Antibody Fv variants against a BrnT family toxin

The target was a bacterial toxin of the BrnT family. Its site spanned helices, loops and a strand residue, and mixed acidic side chains with aromatic ones.

Target sequence: MGLEKAFQCEITISLGVKEKLLKKHNIEVWEIEEAIYDDPYAFSIAHRDCYFIYGKAFSGRYLLILVRVLSPEETSKLGFKPGTNVIKIITARDMNKKQRKIYNKRRGIN

Starting Fv: VH: QITLKESGPTLVKPTQTLTLTCTVSGFSLARARVHWIRQPPGKALEWLGVISQSSHARYNAAFMSRLTITKDNSKNQVVLTMNNMDPVDTATYYCARRVPAIKTLDYWGQGTLVTVSS VL: DIQMTQSPSSLSASVGDRVTITCKASQDIRYFLAWYQQKPGKAPKLLIYDASTRFTGVPDRFSGSGYGTDFTFTISSLQPEDIATYFCQQYADYQLTFGQGTKLEIK

The two are predicted to dock like this:
Amino acid sequence: MGLEKAFQCEITISLGVKEKLLKKHNIEVWEIEEAIYDDPYAFSIAHRDCYFIYGKAFSGRYLLILVRVLSPEETSKLGFKPGTNVIKIITARDMNKKQRKIYNKRRGIN
Amino acid sequence: QITLKESGPTLVKPTQTLTLTCTVSGFSLARARVHWIRQPPGKALEWLGVISQSSHARYNAAFMSRLTITKDNSKNQVVLTMNNMDPVDTATYYCARRVPAIKTLDYWGQGTLVTVSS
Amino acid sequence: DIQMTQSPSSLSASVGDRVTITCKASQDIRYFLAWYQQKPGKAPKLLIYDASTRFTGVPDRFSGSGYGTDFTFTISSLQPEDIATYFCQQYADYQLTFGQGTKLEIK
Repeated sequence: MGLEKAFQCEITISLGVKEKLLKKHNIEVWEIEEAIYDDPYAFSIAHRDCYFIYGKAFSGRYLLILVRVLSPEETSKLGFKPGTNVIKIITARDMNKKQRKIYNKRRGIN
Repeated sequence: QITLKESGPTLVKPTQTLTLTCTVSGFSLARARVHWIRQPPGKALEWLGVISQSSHARYNAAFMSRLTITKDNSKNQVVLTMNNMDPVDTATYYCARRVPAIKTLDYWGQGTLVTVSS
Repeated sequence: DIQMTQSPSSLSASVGDRVTITCKASQDIRYFLAWYQQKPGKAPKLLIYDASTRFTGVPDRFSGSGYGTDFTFTISSLQPEDIATYFCQQYADYQLTFGQGTKLEIK
């Protein structure tokens, strides 16, 4: 799975994770969707068997999203069409100050 | 086979509310975005808004006070409501889908012409 | 929002000709640019996305290129069935914007 392909994946998120993100971080699923699908400057960094996605929601909120790429077997069990790339949302939070600086530098914003 | 089809009134009087329904087939609304776009006669296409996989809507700022987009995944329907119609809103209205793999509008409905006049 | 300026607005060419249409974005949109074909009374059809990738089933005579702000769409050898309006569209953000279109006619 290449870096660009993470942003062409369908996302899946369990009900428990949705509820945790809303309760603990005030993060809605649609903010995650925007950060992954609507931020042209979003990027990902590999971290063990997962990826951190740096992205902004349209509101300007800076999100750090931890995802794992699902295997073909896992995607099949969830009812996705064969060959569909799927990422599972593990968690998300607001970027800290250092992470926002990294994002802004890549985007060319100081 | 992926299809989208717009349905609703073809004639609306000024000040009335337009309601259009986009009925989809061959894909899940839980896995795709649906956009509404219109084309006034002889003019460029104008984007109206979008509803996301998680049913969150965003609107073109020029229209957002008059627009509502909703959907019902179980009925395969996306609904556009546009308030306070004016003759300048006469256009062909399209729905189109967007999936992560392509990241843009890969399939469009045939469109429906809506005329706003007294 | 991001303005798309397309040229020419209309074009007449002979079968077999190479046809070129350009699109200019008001700001950097990287490669997030698509090209569509629309025949009268018909739905738009996606031809090219990500500036240069042909959509499924699109003939090889259709191609696109560009990055940043300047984009080109080419029909390498015009066919009679290519009579249509062609337009570009950016998707660098969720507020999609479209070129005004190029009406292509065959002499």

Numbering was sequential along each chain and followed no antibody scheme. The site's acidic residues included E10, E33, E34 and D38, while F7, W30, Y37, P40, Y41, F58 and F80 offered rings for packing. All structures and binding outcomes were computed by a predictive model, and none was measured in a laboratory. Each variant was compared with the template, meaning the best design up to that point, initially the starting Fv.

1. Heavy-chain S54W was predicted to be neutral. In CDR-H2, the serine had touched target V29 and hydrogen-bonded to target E33 through both backbone and side chain. Tryptophan gave up those bonds and lay against target I11, V29 and E33, while heavy-chain R33 gained a salt bridge to target E33. The new contacts may have roughly repaid the lost ones, and the template stayed unchanged.

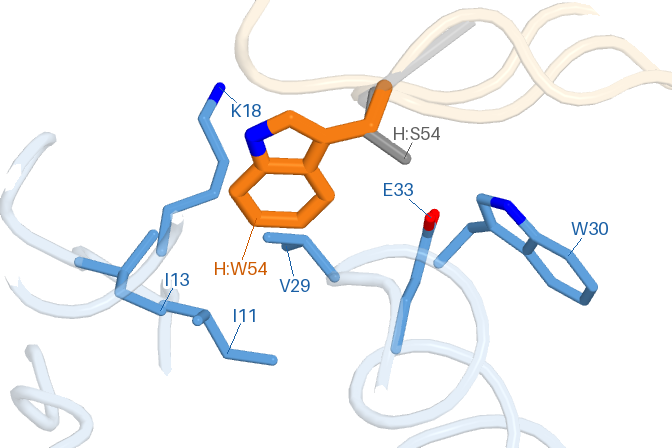
Heavy-chain S54W near target I11, V29 and E33, with the old side chain gray, the new one orange and target residues blue. The close-ups each come from a single predicted structure, whose polar contacts are dashed; the text follows the consensus of the predictions, so the two can differ.

2. Heavy-chain P100L with light-chain R30F and F32W came out behind in the prediction. In CDR-H3, leucine lost the proline's contact with target C9, and neighboring heavy-chain A101 lost a hydrogen bond to target Q8. In CDR-L1, phenylalanine replaced a hydrogen bond to the target P40 backbone with packing on target P40 and Y41, and tryptophan reached target D38. The added aromatic contacts apparently did not offset the losses, though no single substitution could be blamed.

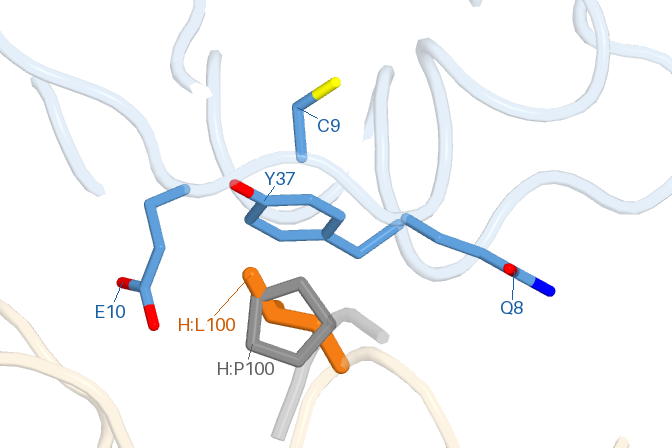
Heavy-chain P100L beside target Q8, C9, E10 and Y37.

3. With heavy-chain Q53K and R58I plus light-chain Y94S, the modelled interface deteriorated. Where glutamine had only grazed the target, lysine formed a salt bridge with target E10 and a hydrogen bond to target Y37. Isoleucine and serine both stayed against target F58, but the arginine's salt bridge to target E34 disappeared, as did a hydrogen bond from heavy-chain A101 to target Q8. The separate effects could not be resolved.

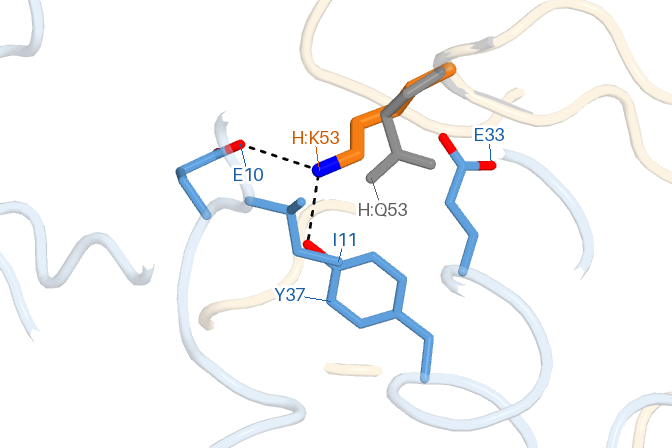
Heavy-chain Q53K with target E10, E33 and Y37.

4. Heavy-chain Q53N and H56F with light-chain Y31R were predicted to be strongly deleterious. The CDR-H2 histidine had rested on target W30, while the other two positions had scarcely reached the target. The variant could not be placed reliably, so there were no new contacts to explain the result.

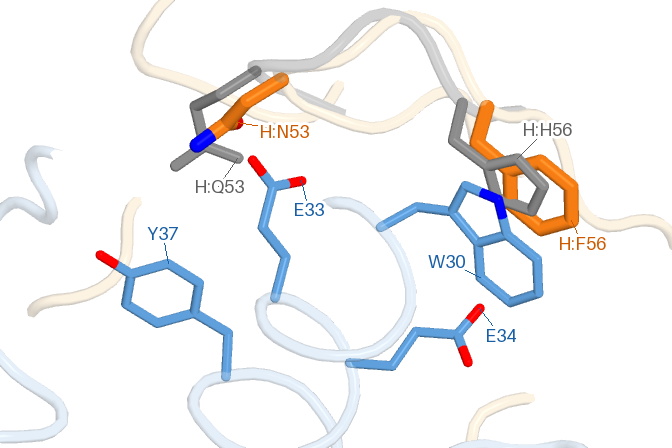
Heavy-chain H56F and Q53N with target W30, E33, E34 and Y37.

5. Heavy-chain P100A fell behind in the prediction. Alanine kept the contacts with target Q8 and Y37 but no longer reached target C9 or E10, and heavy-chain A101 again lost a hydrogen bond to target Q8. Since the larger leucine had shown similar losses, the proline ring probably both fitted this surface and held the loop in shape.

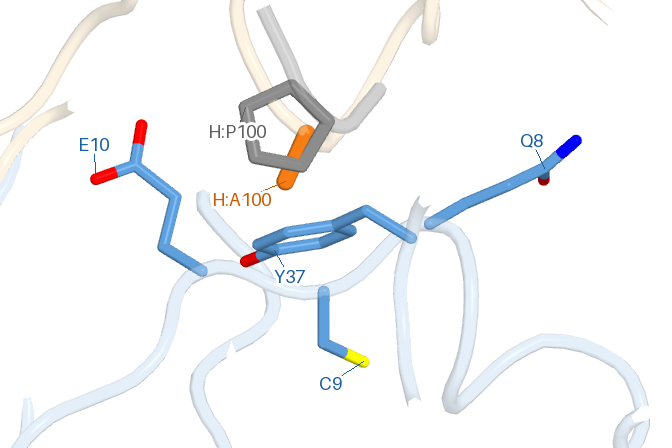
Heavy-chain P100A beside target Q8, C9, E10 and Y37.

6. Light-chain A92F came out ahead in the prediction. The CDR-L3 alanine had only brushed target D38 and P40, whereas phenylalanine packed against target P40 and Y41. Aromatic rings pair well with proline and tyrosine, and this one probably covered surface that a methyl group could not reach. The variant became the template.

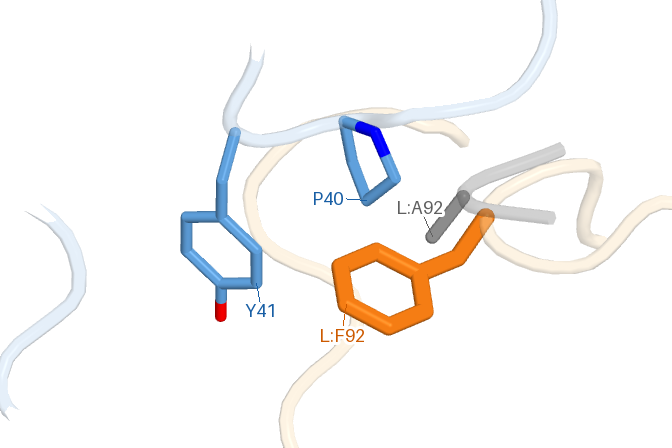
Light-chain A92F next to target P40 and Y41.

7. Heavy-chain A101Y was predicted to be deleterious. Tyrosine lay against target Q8 but lacked the alanine's backbone hydrogen bond to it, and heavy-chain P100 and K103 both lost contact with that glutamine. The bulky ring may have pushed this stretch of CDR-H3 out of position.

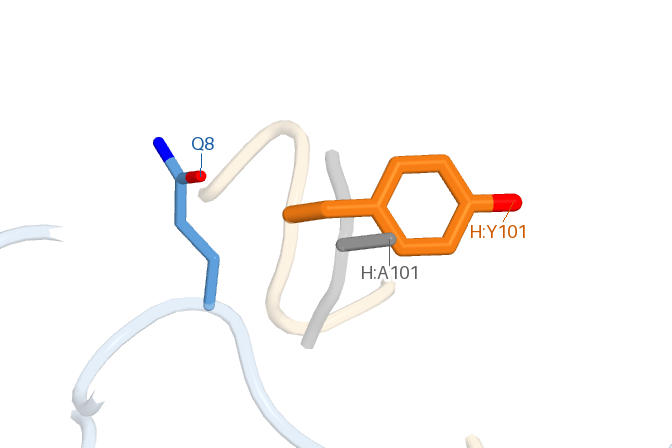
Heavy-chain A101Y beside target Q8.

8. Heavy-chain R31H came out level in the prediction and was not kept. In CDR-H1, histidine preserved the packing on target E10 and F80 but not the salt bridge that arginine made to target E10 in this template. That charge pair therefore seemed to contribute little.

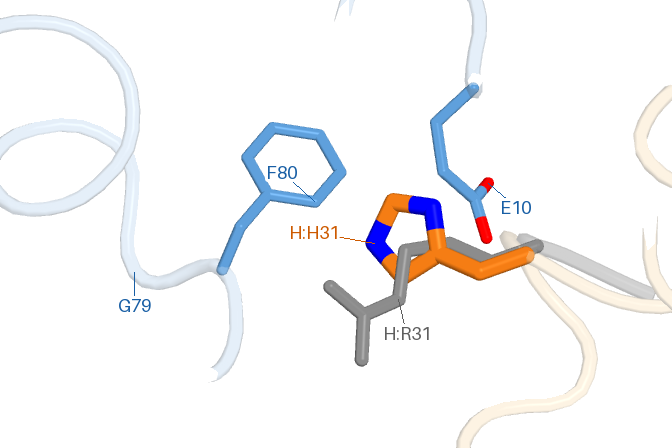
Heavy-chain R31H with target E10, G79 and F80.

9. With heavy-chain A101P, the modelled interface improved. Proline, which has no backbone amide hydrogen, packed on target Q8 in place of the alanine's hydrogen bond. Heavy-chain R98 gained packing on target Y37, and heavy-chain K103 shifted from target Q8 to F7. Tyrosine had lost the same bond, so the difference plausibly lay in a compact ring that stiffened CDR-H3 without crowding it. The substitution joined light-chain A92F in the template.

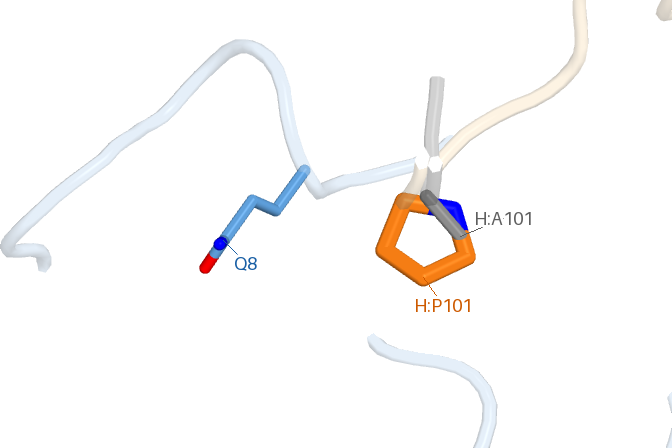
Heavy-chain A101P beside target Q8.

10. Heavy-chain Q53M and S54R with light-chain F32L came out far behind in the prediction. The Fv adopted a different pose. Arginine left the serine's partners, target V29 and E33, for target F7, Q8, Y37, D39 and P40, while methionine met target D38. Leucine sat on target W30 instead of P40. These contacts reflected a rearranged complex and said little about each substitution in the original pose.

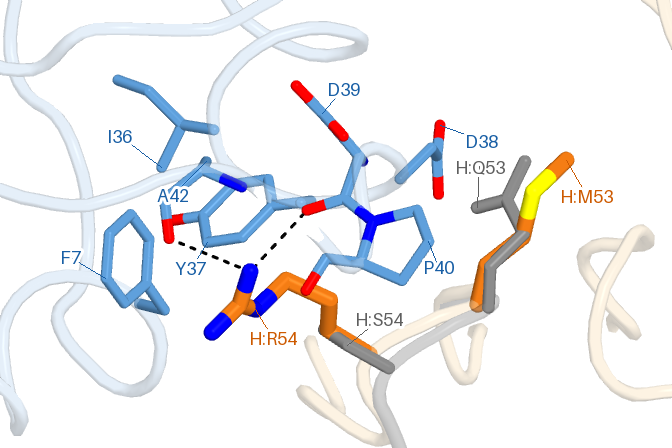
Heavy-chain S54R and Q53M near target F7, Y37, D38 and P40, with the template laid onto the variant's pose.

11. Heavy-chain K103R was predicted to make no appreciable difference. Arginine kept the lysine's packing on target F7 and added a hydrogen bond to the target Y37 backbone. The extra bond from CDR-H3 was apparently worth little by itself, and the template retained lysine.

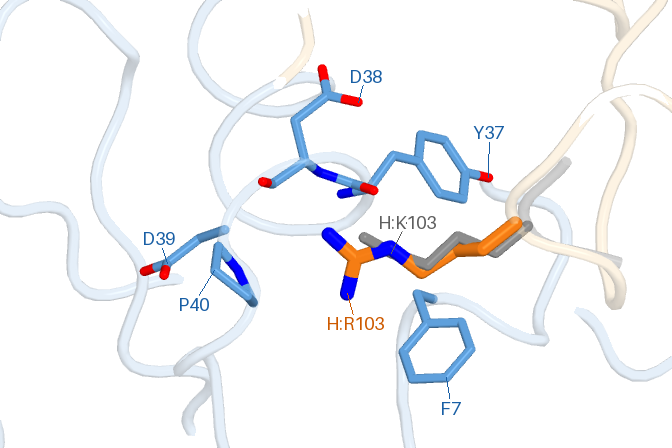
Heavy-chain K103R with target F7, Y37 and D38.

12. After heavy-chain S54D, R58E and P101K, the modelled interface deteriorated sharply. Aspartate kept the backbone hydrogen bond to target E33 but lost the one made by the serine hydroxyl. Glutamate put a negative charge close to target E34, where arginine had formed a salt bridge, and lysine hardly reached the proline's partner, target Q8. Repulsion from the acidic helix was a likely factor, although it could not be separated from the loss of proline.

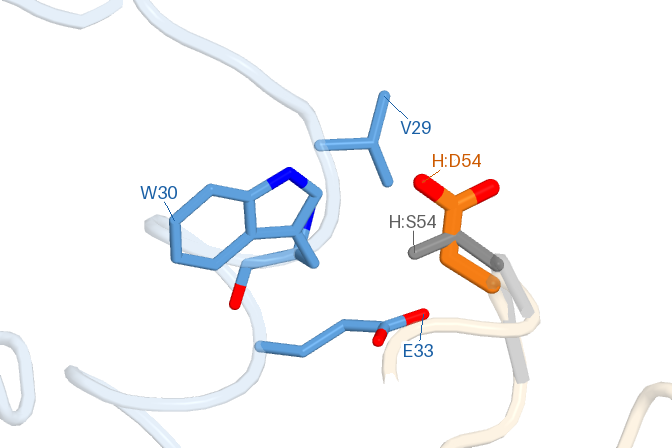
Heavy-chain S54D near target V29, W30 and E33.

13. Heavy-chain H56L and K103I with light-chain Y94V finished far behind in the prediction. The original side chains had lain against target W30, F7 and F58, respectively. No dependable pose emerged with the three branched aliphatic replacements, so the cause remained unclear.

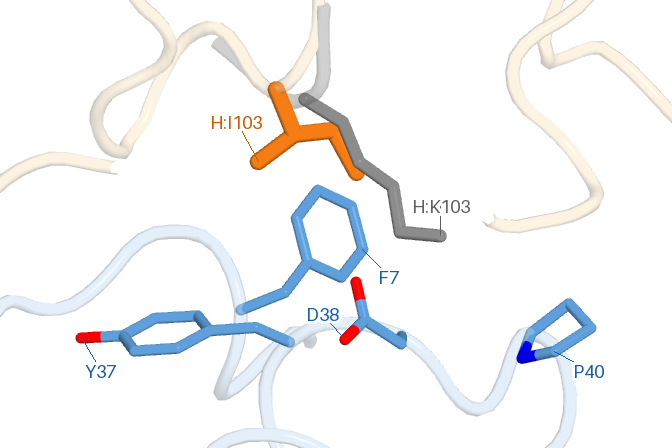
Heavy-chain K103I near target F7, Y37, D38 and P40, with the variant laid onto the template's pose.

14. Heavy-chain S52H and Q53L with light-chain F92Y were predicted to be deleterious. Histidine exchanged the serine's hydrogen bond to target E33 for one to E34, and packed against both and against target W30. Leucine gained contact with target I11 and a backbone hydrogen bond to target E33. Tyrosine kept the phenylalanine's packing and added a hydrogen bond to target Y41. These mostly added contacts did not explain the decline.

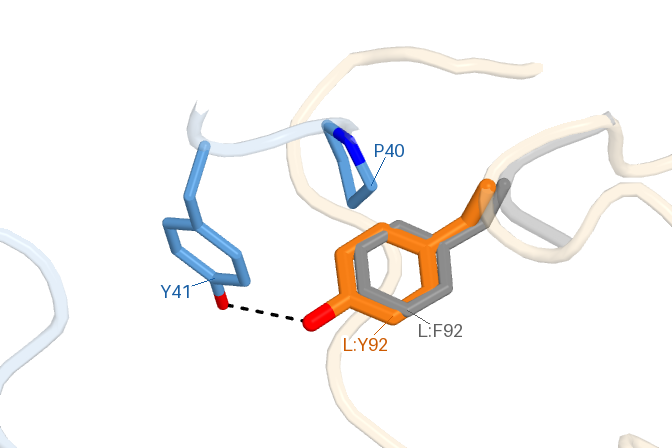
Light-chain F92Y next to target P40 and Y41.

15. Heavy-chain L105F made the modelled interface deteriorate greatly. Neither side chain at this CDR-H3 position touched the target consistently, and the only changes elsewhere were gains, at target E10 and E33. The contacts thus offered no explanation, though the larger ring may have disturbed the base of the loop or the pairing of the chains.

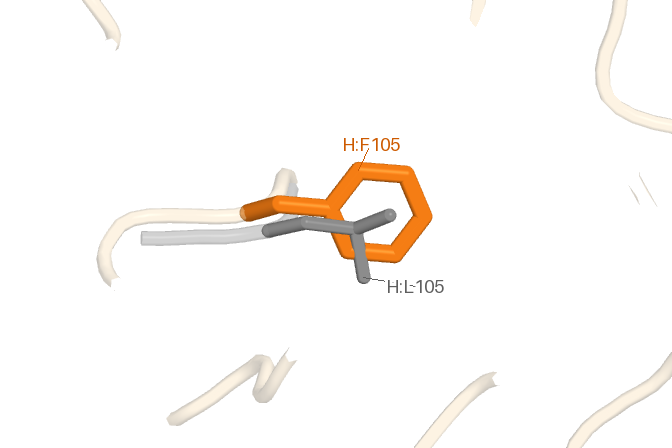
Heavy-chain L105F, with no target residue close enough to be drawn.

16. Heavy-chain R31S, R33K and R58K together were predicted to be strongly deleterious. Serine hydrogen-bonded to target E10 but gave up the packing on target E10 and F80. Heavy-chain K33 kept the salt bridge to target D38, whereas heavy-chain K58 touched target F58 without bridging to E34. Heavy-chain R98 also lost its packing on target Y37. Arginine's broad, flat guanidinium group may have suited this acidic and aromatic surface better, but no substitution was isolated.

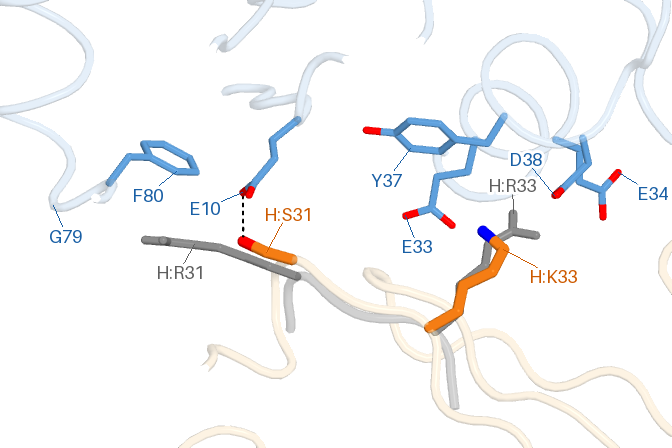
Heavy-chain R31S and R33K with target E10, Y37, D38 and F80.

17. Heavy-chain R98Y came out behind in the prediction. Arginine had formed a salt bridge with target D38, packed on target Y37 and hydrogen-bonded to its backbone. Tyrosine only skimmed target Y37, and heavy-chain P101 and K103 lost their contacts with target Q8 and F7. The arginine therefore appeared to anchor CDR-H3 as well as to supply a complementary charge.

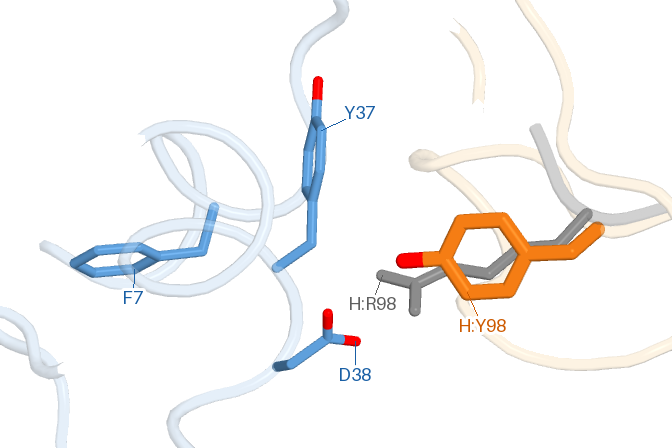
Heavy-chain R98Y near target F7, Y37 and D38.

18. Heavy-chain K103R with light-chain R30K and Y94G was predicted to be beneficial. Arginine again lay on target F7 and bonded to the target Y37 backbone. Lysine kept the hydrogen bond to the target P40 backbone but lost contact with target Y41, and glycine largely withdrew from target F58. Heavy-chain R58 lost its salt bridge to target E34, and heavy-chain R98 and P100 lost packing on target Y37 and E10, respectively. The contacts did not readily explain the gain. Because heavy-chain K103R alone had been neutral, at least one light-chain substitution probably contributed, perhaps in concert with it. All three were kept.

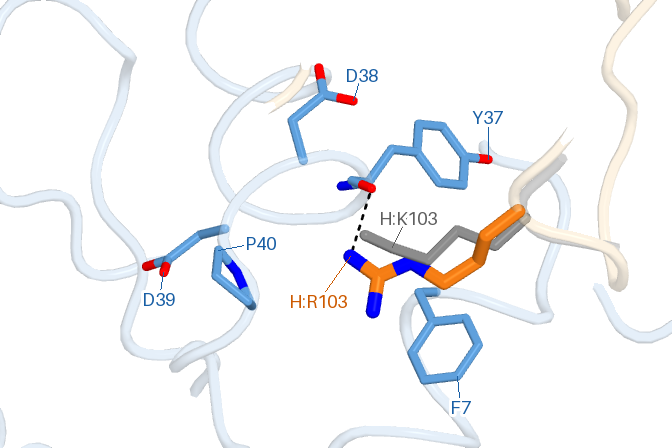
Heavy-chain K103R beside target F7, Y37, D38 and P40.

The best design overall was variant 18, carrying heavy-chain A101P and K103R and light-chain R30K, A92F and Y94G. It came out far ahead of the starting Fv in the prediction, and its interface was modelled with confidence.

Final Fv: VH: QITLKESGPTLVKPTQTLTLTCTVSGFSLARARVHWIRQPPGKALEWLGVISQSSHARYNAAFMSRLTITKDNSKNQVVLTMNNMDPVDTATYYCARRVPPIRTLDYWGQGTLVTVSS VL: DIQMTQSPSSLSASVGDRVTITCKASQDIKYFLAWYQQKPGKAPKLLIYDASTRFTGVPDRFSGSGYGTDFTFTISSLQPEDIATYFCQQYFDGQLTFGQGTKLEIK

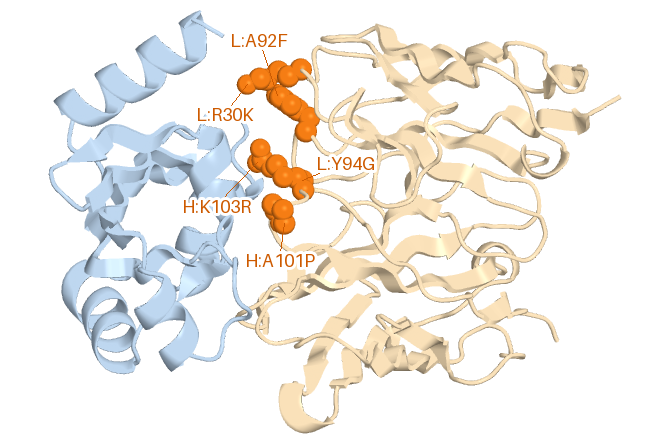
The final complex, with the target pale blue, the Fv pale orange and side chains that differ from the start as orange spheres.

The predictions favored a binder that met this target's acids with arginines and small hydrogen-bond donors, and its exposed rings with close packing. Heavy-chain R33 and R98 paired with target D38, and heavy-chain S52 and S54 bonded to target E33. Prolines at heavy-chain 100 and 101 fitted around target Q8, and phenylalanines at light-chain 32 and 92 covered target P40, the latter also reaching Y41. Single substitutions gave the clearest support for heavy-chain R98, P100, P101 and L105 and light-chain F92. Heavy-chain H56 on target W30 and heavy-chain R58 on target F58 were retained but never tested alone, and the salt bridge to target E34 appeared dispensable.

The predictions tolerated histidine at heavy-chain 31, tryptophan at heavy-chain 54, lysine or arginine at heavy-chain 103 and, in combination, glycine at light-chain 94. They disfavored replacing heavy-chain R98 or P100 and placing large aromatic rings at heavy-chain 101 or 105. On the weaker evidence of combined substitutions, they also disfavored acidic side chains facing target E33 and E34, and the removal of several heavy-chain arginines at once.